# Fitting a nanobody to the helices of a DUF86 domain-containing protein

How does a binder hold a surface where acidic side chains lie beside hydrophobic ones? This largely helical site on a DUF86 domain-containing protein from Flavobacterium poses that problem. Covering a carboxylate strips away water that is costly to lose, while covering a nonpolar group pays only if the shapes fit.

The target sequence: MAKSFAHCKAIGVKENYDFAETEAYDALIIKLTRNSDVFFQQIVKGYFKLKGEDHLFFIDRLNLLEKIGVIDSADALMELKSFRNQAVHEYSAVAFQELYEEAVQLTPFFQKTVSDFTNYLKREGAL

The starting nanobody: EVQLVESGGGQVETGGSLRLSCQASGSILDYKYMAWFRQRPGKEREFVATILRPGGFTTYGSSVKGRFTISRDNAKSTVYLQMNSLKPEDTAVYYCYAFKRGGKSWGQGTQVTVSS

In silico complex, binder last:
Amino acid sequence: MAKSFAHCKAIGVKENYDFAETEAYDALIIKLTRNSDVFFQQIVKGYFKLKGEDHLFFIDRLNLLEKIGVIDSADALMELKSFRNQAVHEYSAVAFQELYEEAVQLTPFFQKTVSDFTNYLKREGAL
Amino acid sequence: EVQLVESGGGQVETGGSLRLSCQASGSILDYKYMAWFRQRPGKEREFVATILRPGGFTTYGSSVKGRFTISRDNAKSTVYLQMNSLKPEDTAVYYCYAFKRGGKSWGQGTQVTVSS
């Protein structure tokens, strides 16, 4: 994901993209979608299952993590989940190119969130 | 869509500072993020800084990280770019940008000129 992000960051935000630029952004979106699914469905969910709190709804899990200071923003992670849901269902070429902009903006936030949560898990002895 | 008006540009010597302001005609909280871009002479418009709506998470271009700071005042519908330790390479037209799906707004730009 880091190489795809650096590549897309070098391309930047444009009105029109050539084929190679489109492929680079599509790769970033696929990787961001896949990695966010792993984070939400395996890492976060697994943590709450280990704590005996697997009954919580998704937003309640994120709100708790924000409250205890292990992630920066539950609302920003909800935006990432909205992005992921849109990315798997979007068929309009124009609307899909808007996802390029979101992917570039959300990636650094997601990377920091994963790093912060991973460091928290290490401190708690869960890794 | 929101109208964006930049101000605070001008001429400054190397090592100097400027603070750009971007006044929005409506709530900036309706947008997924606010950003600054710049267009240097002979180059394409490039990313400078972003502030996400939720949580206010900020991201910077590598050439400005540590020198520039994006911030916002939601009550005033205003986004700022504090530019410190300015270099001649920072000479550009700086654009305020607001993004939501189906709605993008660009300001008209403000010129920043950094003399040697």

Residues are numbered sequentially along each chain, not by an antibody scheme, and the nanobody's binding loops are CDR1, CDR2 and CDR3. All structures and binding effects here are computed estimates, and confirming them would take experiments. Each candidate is made from the current lead, which at first is the starting nanobody.

## Candidate 1: F99W

Replacing F99 in CDR3 with tryptophan gives a predicted gain. The phenylalanine lies against target E98, E101 and E102, whereas tryptophan touches the latter two and hydrogen-bonds to E101. Its indole NH probably helps by giving the covered carboxylate a polar partner.

Elsewhere, binder F37 leaves target V13, binder R53 loses its salt bridge to target E79, and binder R101 stops packing against target E102. Even so, this candidate becomes the current lead.

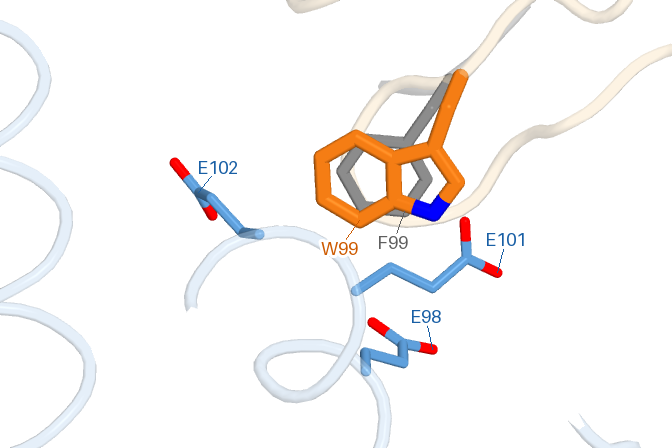
F99W beside target E98, E101 and E102, with the old side chain gray, the new one orange and target residues blue. Here and below, any dashes link polar atoms that lie close in one sampled model; only those that persist from model to model count as bonds in the text.

## Candidate 2: F57W

In CDR2, F57W brings a large predicted loss. Binder F57 rests on target P108, F109 and K112, whose two rings and lysine stem offer a hydrocarbon surface. With tryptophan, no reliable binding arrangement emerges. The larger ring may not fit, although there are no new contacts to check this against. F57 stays.

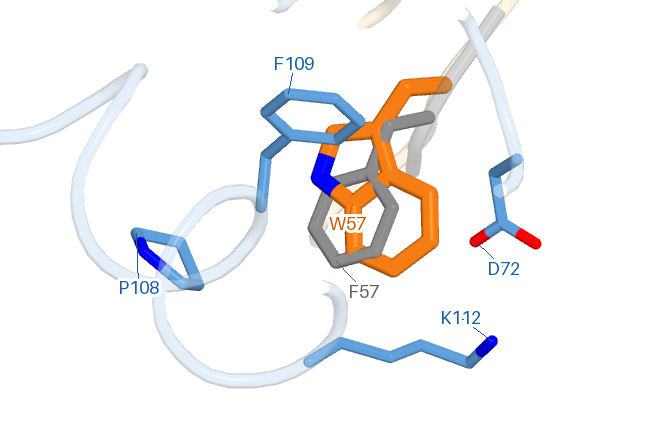
F57W with target D72, P108, F109 and K112.

## Candidate 3: Y33F

A predicted gain follows from Y33F in CDR1. Tyrosine hydrogen-bonds to target E101 and leans on Q105, while phenylalanine gives up the bond and lies against both. Because binder Y97, W99 and K104 already offer that glutamate polar partners, the hydroxyl may be worth less than a well-seated ring. F33 joins W99 in the current lead.

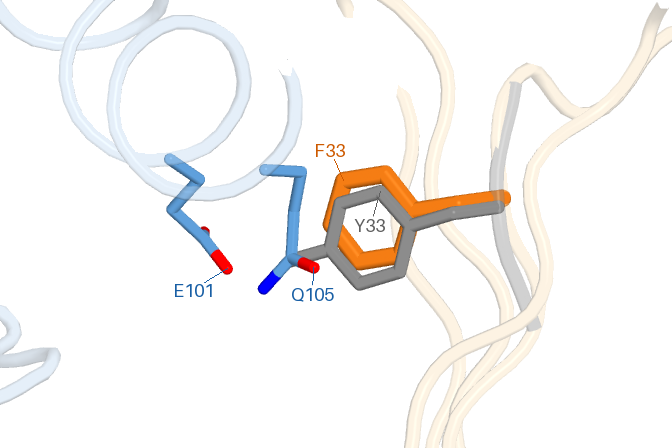
Y33F next to target E101 and Q105.

## Candidate 4: F33R and W99Y

Together, F33R in CDR1 and W99Y in CDR3 produce a large predicted loss. In the current lead, these two rings cover target E101, E102 and Q105, but the candidate cannot be placed with confidence. Arginine's charge looks suited to glutamates, yet its flexible chain may substitute poorly for a ring, and tyrosine positions its hydrogen-bond donor differently from tryptophan. Either could be responsible, and neither is kept.

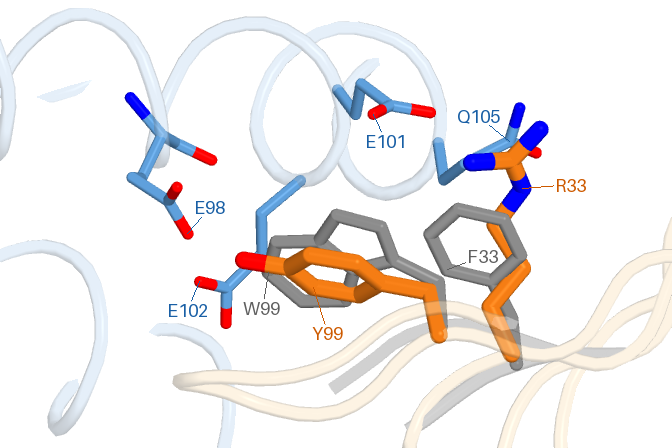
F33R and W99Y laid onto the earlier design's pose, with target E98, E101, E102 and Q105.

## Candidate 5: R53T and Y97E

Pairing R53T in CDR2 with Y97E in CDR3 yields a predicted gain. At binder position 53, neither the outgoing arginine nor the threonine holds a lasting target contact. Binder Y97 touches and hydrogen-bonds to target E101, while E97 puts a negative charge near that same carboxylate, which should be repulsive.

Nearby, binder P54 gains contact with target A76, and target E102 packs against binder R101 instead of binder K32. The loops may settle differently, but the local contacts do not explain the gain, and neither replacement can claim it alone. Both pass into the current lead.

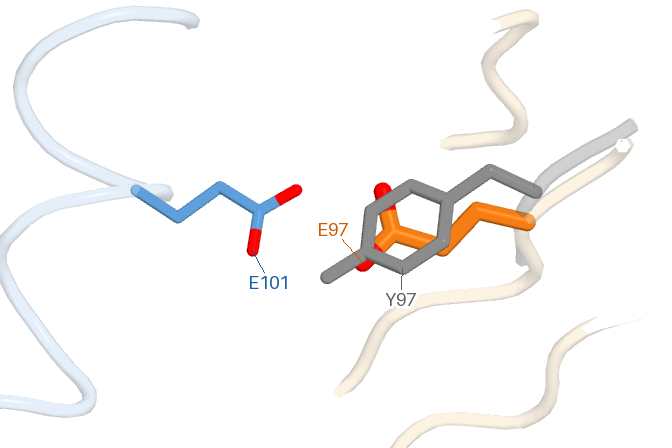
Y97E near target E101.

## Candidate 6: K32R and L52I

The combination of K32R in CDR1 and L52I in CDR2 comes out as a predicted loss. Arginine preserves the lysine's packing and salt bridge with target E79 and adds both with target E102. Meanwhile, leucine's contact with target F109 gives way to an isoleucine that only grazes F109 and Q105. Poorer hydrophobic packing may outweigh the extra salt bridge, though the two effects are not separated. The pair is dropped.

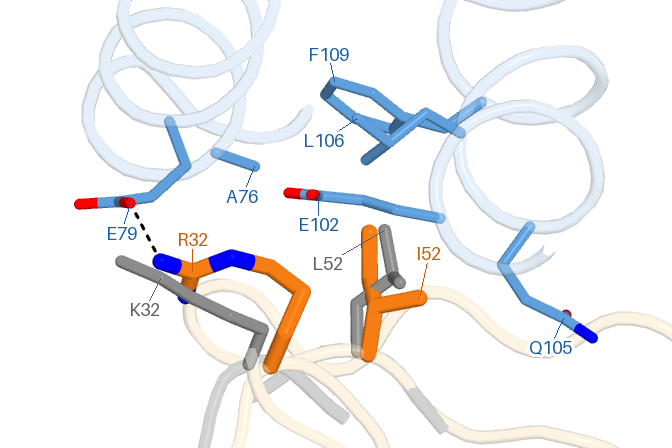
K32R and L52I among target A76, E79, E102, Q105, L106 and F109.

## Candidate 7: K104R

With K104R in CDR3, predicted binding is essentially unchanged. Both side chains form a salt bridge with target E101, suggesting that either positive group serves here. The backbone hydrogen bond from binder G102 to target E98 disappears without an evident net cost. The current lead retains K104.

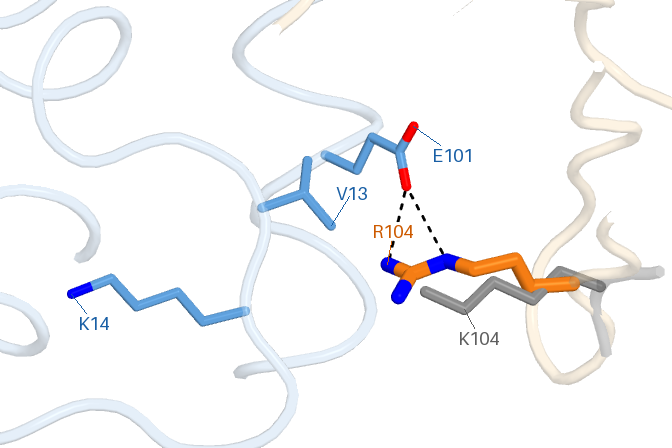
K104R with target V13, K14 and E101.

## Candidate 8: F57I

Putting isoleucine in place of binder F57 causes a large predicted loss. The ring spans target P108, F109 and K112, whereas isoleucine reaches target S73 and F109. Binder L52 also loses its hold on F109. A short, branched side chain seems unable to cover this patch and may unsettle its neighbor, so the replacement is discarded.

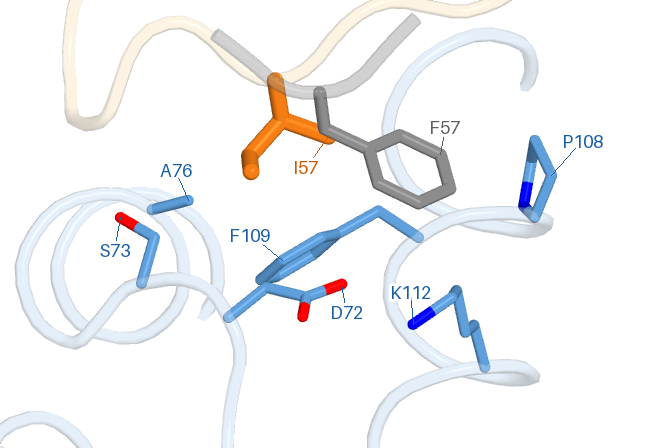
F57I amid target D72, S73, A76, P108, F109 and K112.

## Candidate 9: F57L

F57L, at the same CDR2 position, gives a large predicted loss. Leucine keeps the contact with target F109 but lets go of P108 and K112. Taken with isoleucine and tryptophan, this suggests that hydrophobicity alone is insufficient and that the patch suits phenylalanine's particular size and flat shape. F57 remains.

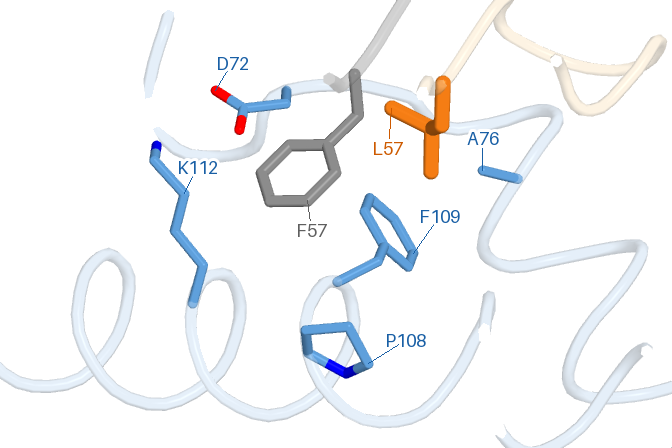
F57L alongside target D72, A76, P108, F109 and K112.

## Candidate 10: R101G

The CDR3 replacement R101G leads to a predicted loss. Binder R101 hydrogen-bonds to target S82, lies along Q86, L99 and E102, and forms a salt bridge with E102. Glycine merely brushes target E98, and binder P54 loses contact with target E79. Binder K32 picks up a salt bridge to target E102, but restoring the charge pair apparently cannot make up for arginine's reach and packing. The arginine is retained.

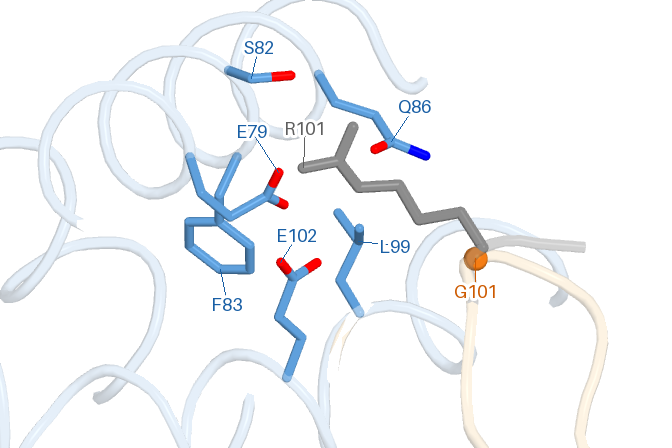
R101G with target E79, S82, F83, Q86, L99 and E102.

## Candidate 11: F33K

For F33K in CDR1, the result is a large predicted loss. The ring that lies against target E101 and Q105 is gone, and the lysine candidate has no dependable modelled placement. Both candidates with a positive residue here fare poorly, and this one isolates the change. The position probably needs ring packing more than a charge opposite the glutamate, and F33 stays.

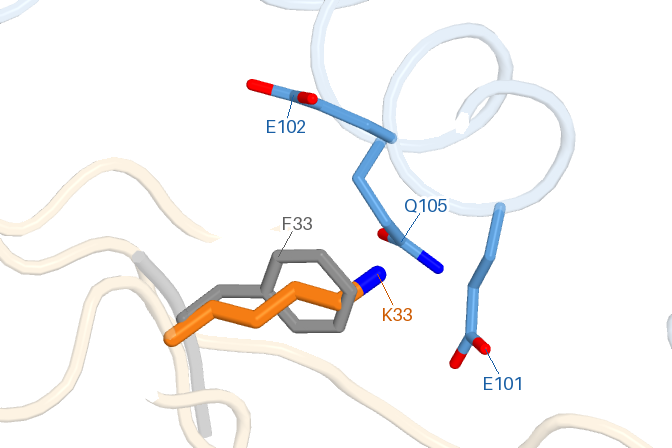
F33K superimposed on the earlier design's pose, near target E101, E102 and Q105.

## Candidate 12: T50Y and F57L

Making T50Y and F57L together in CDR2 results in a large predicted loss. Binder T50 touches and hydrogen-bonds to target Q105, while binder F57 covers target P108, F109 and K112. The new complex is too uncertain to interpret. Since F57L alone is already costly, all that follows is that tyrosine fails to rescue it. Neither replacement goes forward.

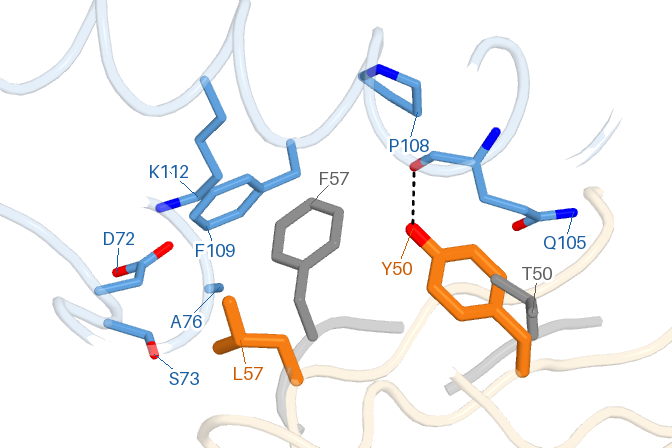
T50Y and F57L among target D72, S73, A76, Q105, P108, F109 and K112.

## Candidate 13: P54Y

P54Y in CDR2 leaves the prediction about level. Proline and tyrosine both sit against target D75, A76 and E79. There appears to be room for a larger side chain, but the added bulk finds no new partners. The current lead keeps its proline.

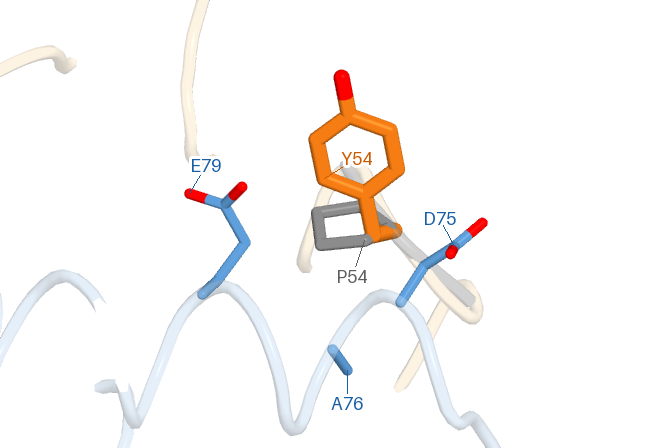
P54Y beside target D75, A76 and E79.

## Candidate 14: G55A

Adding a methyl group to CDR2 through G55A incurs a large predicted loss. Glycine skims target S73, and alanine only skims S73 and A76. The larger changes lie elsewhere: binder P54 loses target A76 and E79, and binder W99 loses target E102, although binder K32 gains a salt bridge to E102. Glycine may allow a backbone turn or close approach that positions other residues. G55 is kept.

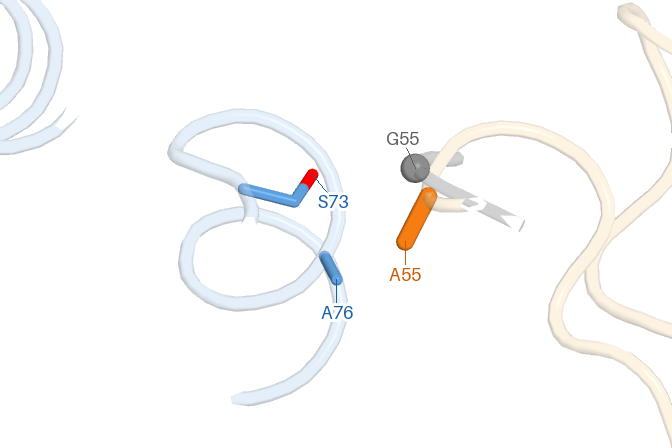
G55A next to target S73 and A76.

## Candidate 15: E97N

A predicted loss accompanies E97N in CDR3. Asparagine removes the like charge near target E101 but makes no persistent contact itself, and binder R101 no longer packs against target E102. Simple electrostatics would suggest the opposite outcome. The glutamate may help organize its own loop, though the contacts do not establish this. E97 remains.

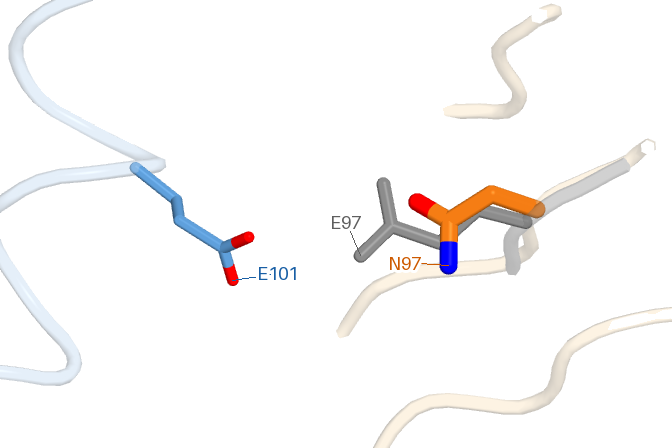
E97N near target E101.

## Candidate 16: E97D

Shortening the same side chain with E97D gives a predicted loss. Aspartate, like glutamate, places a negative charge close to target E101, so the contacts leave the difference unexplained. Aspartate and asparagine are both one carbon shorter than glutamate, which hints that length matters. The current lead stands.

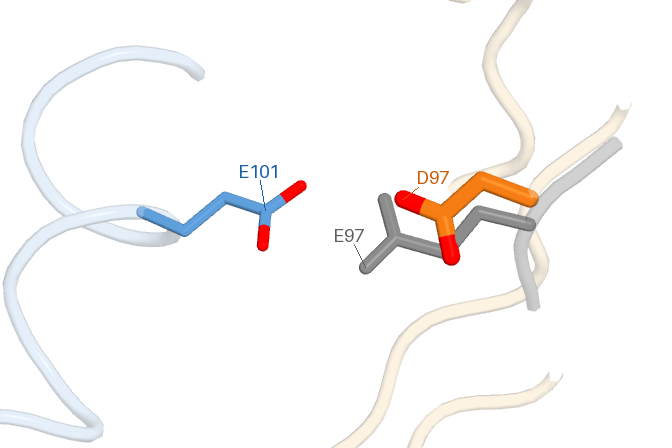
E97D beside target E101.

## The resulting design

Candidate 5 is the best overall. It carries Y33F, R53T, Y97E and F99W, with a large predicted gain over the starting nanobody and a confidently modelled interface.

Its sequence: EVQLVESGGGQVETGGSLRLSCQASGSILDYKFMAWFRQRPGKEREFVATILTPGGFTTYGSSVKGRFTISRDNAKSTVYLQMNSLKPEDTAVYYCEAWKRGGKSWGQGTQVTVSS

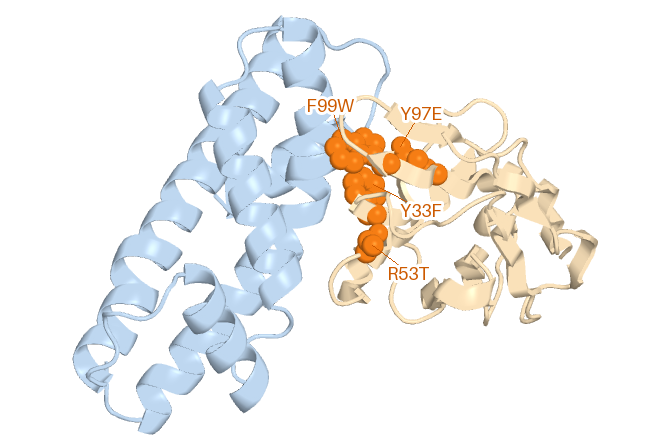
The whole final complex, with the target pale blue, the binder pale orange and side chains that differ from the start as orange spheres.

## What this target wants from a binder

Around target E101, E102 and Q105, the predictions favor aromatic packing with well-placed polar partners. On the binder, that means phenylalanine at 33, tryptophan at 99 and a far-reaching arginine at 101, with either lysine or arginine at 104. The modelled interface also retains binder K32's salt bridge to target E79 and binder T50's hydrogen bond to target Q105. Glutamate is preferred to aspartate or asparagine at binder position 97, for reasons that remain unclear.

On the patch formed by target P108, F109 and K112, the predictions strongly favor phenylalanine at binder position 57, with binder L52 and T59 packing alongside. In the same loop they favor glycine at 55 and accept either proline or tyrosine at 54.

They argue against exchanging binder F57 for a larger ring or a branched aliphatic chain, adding even a methyl at 55, removing the side chain at 101, or putting a positive charge at 33 simply because the target surface is acidic.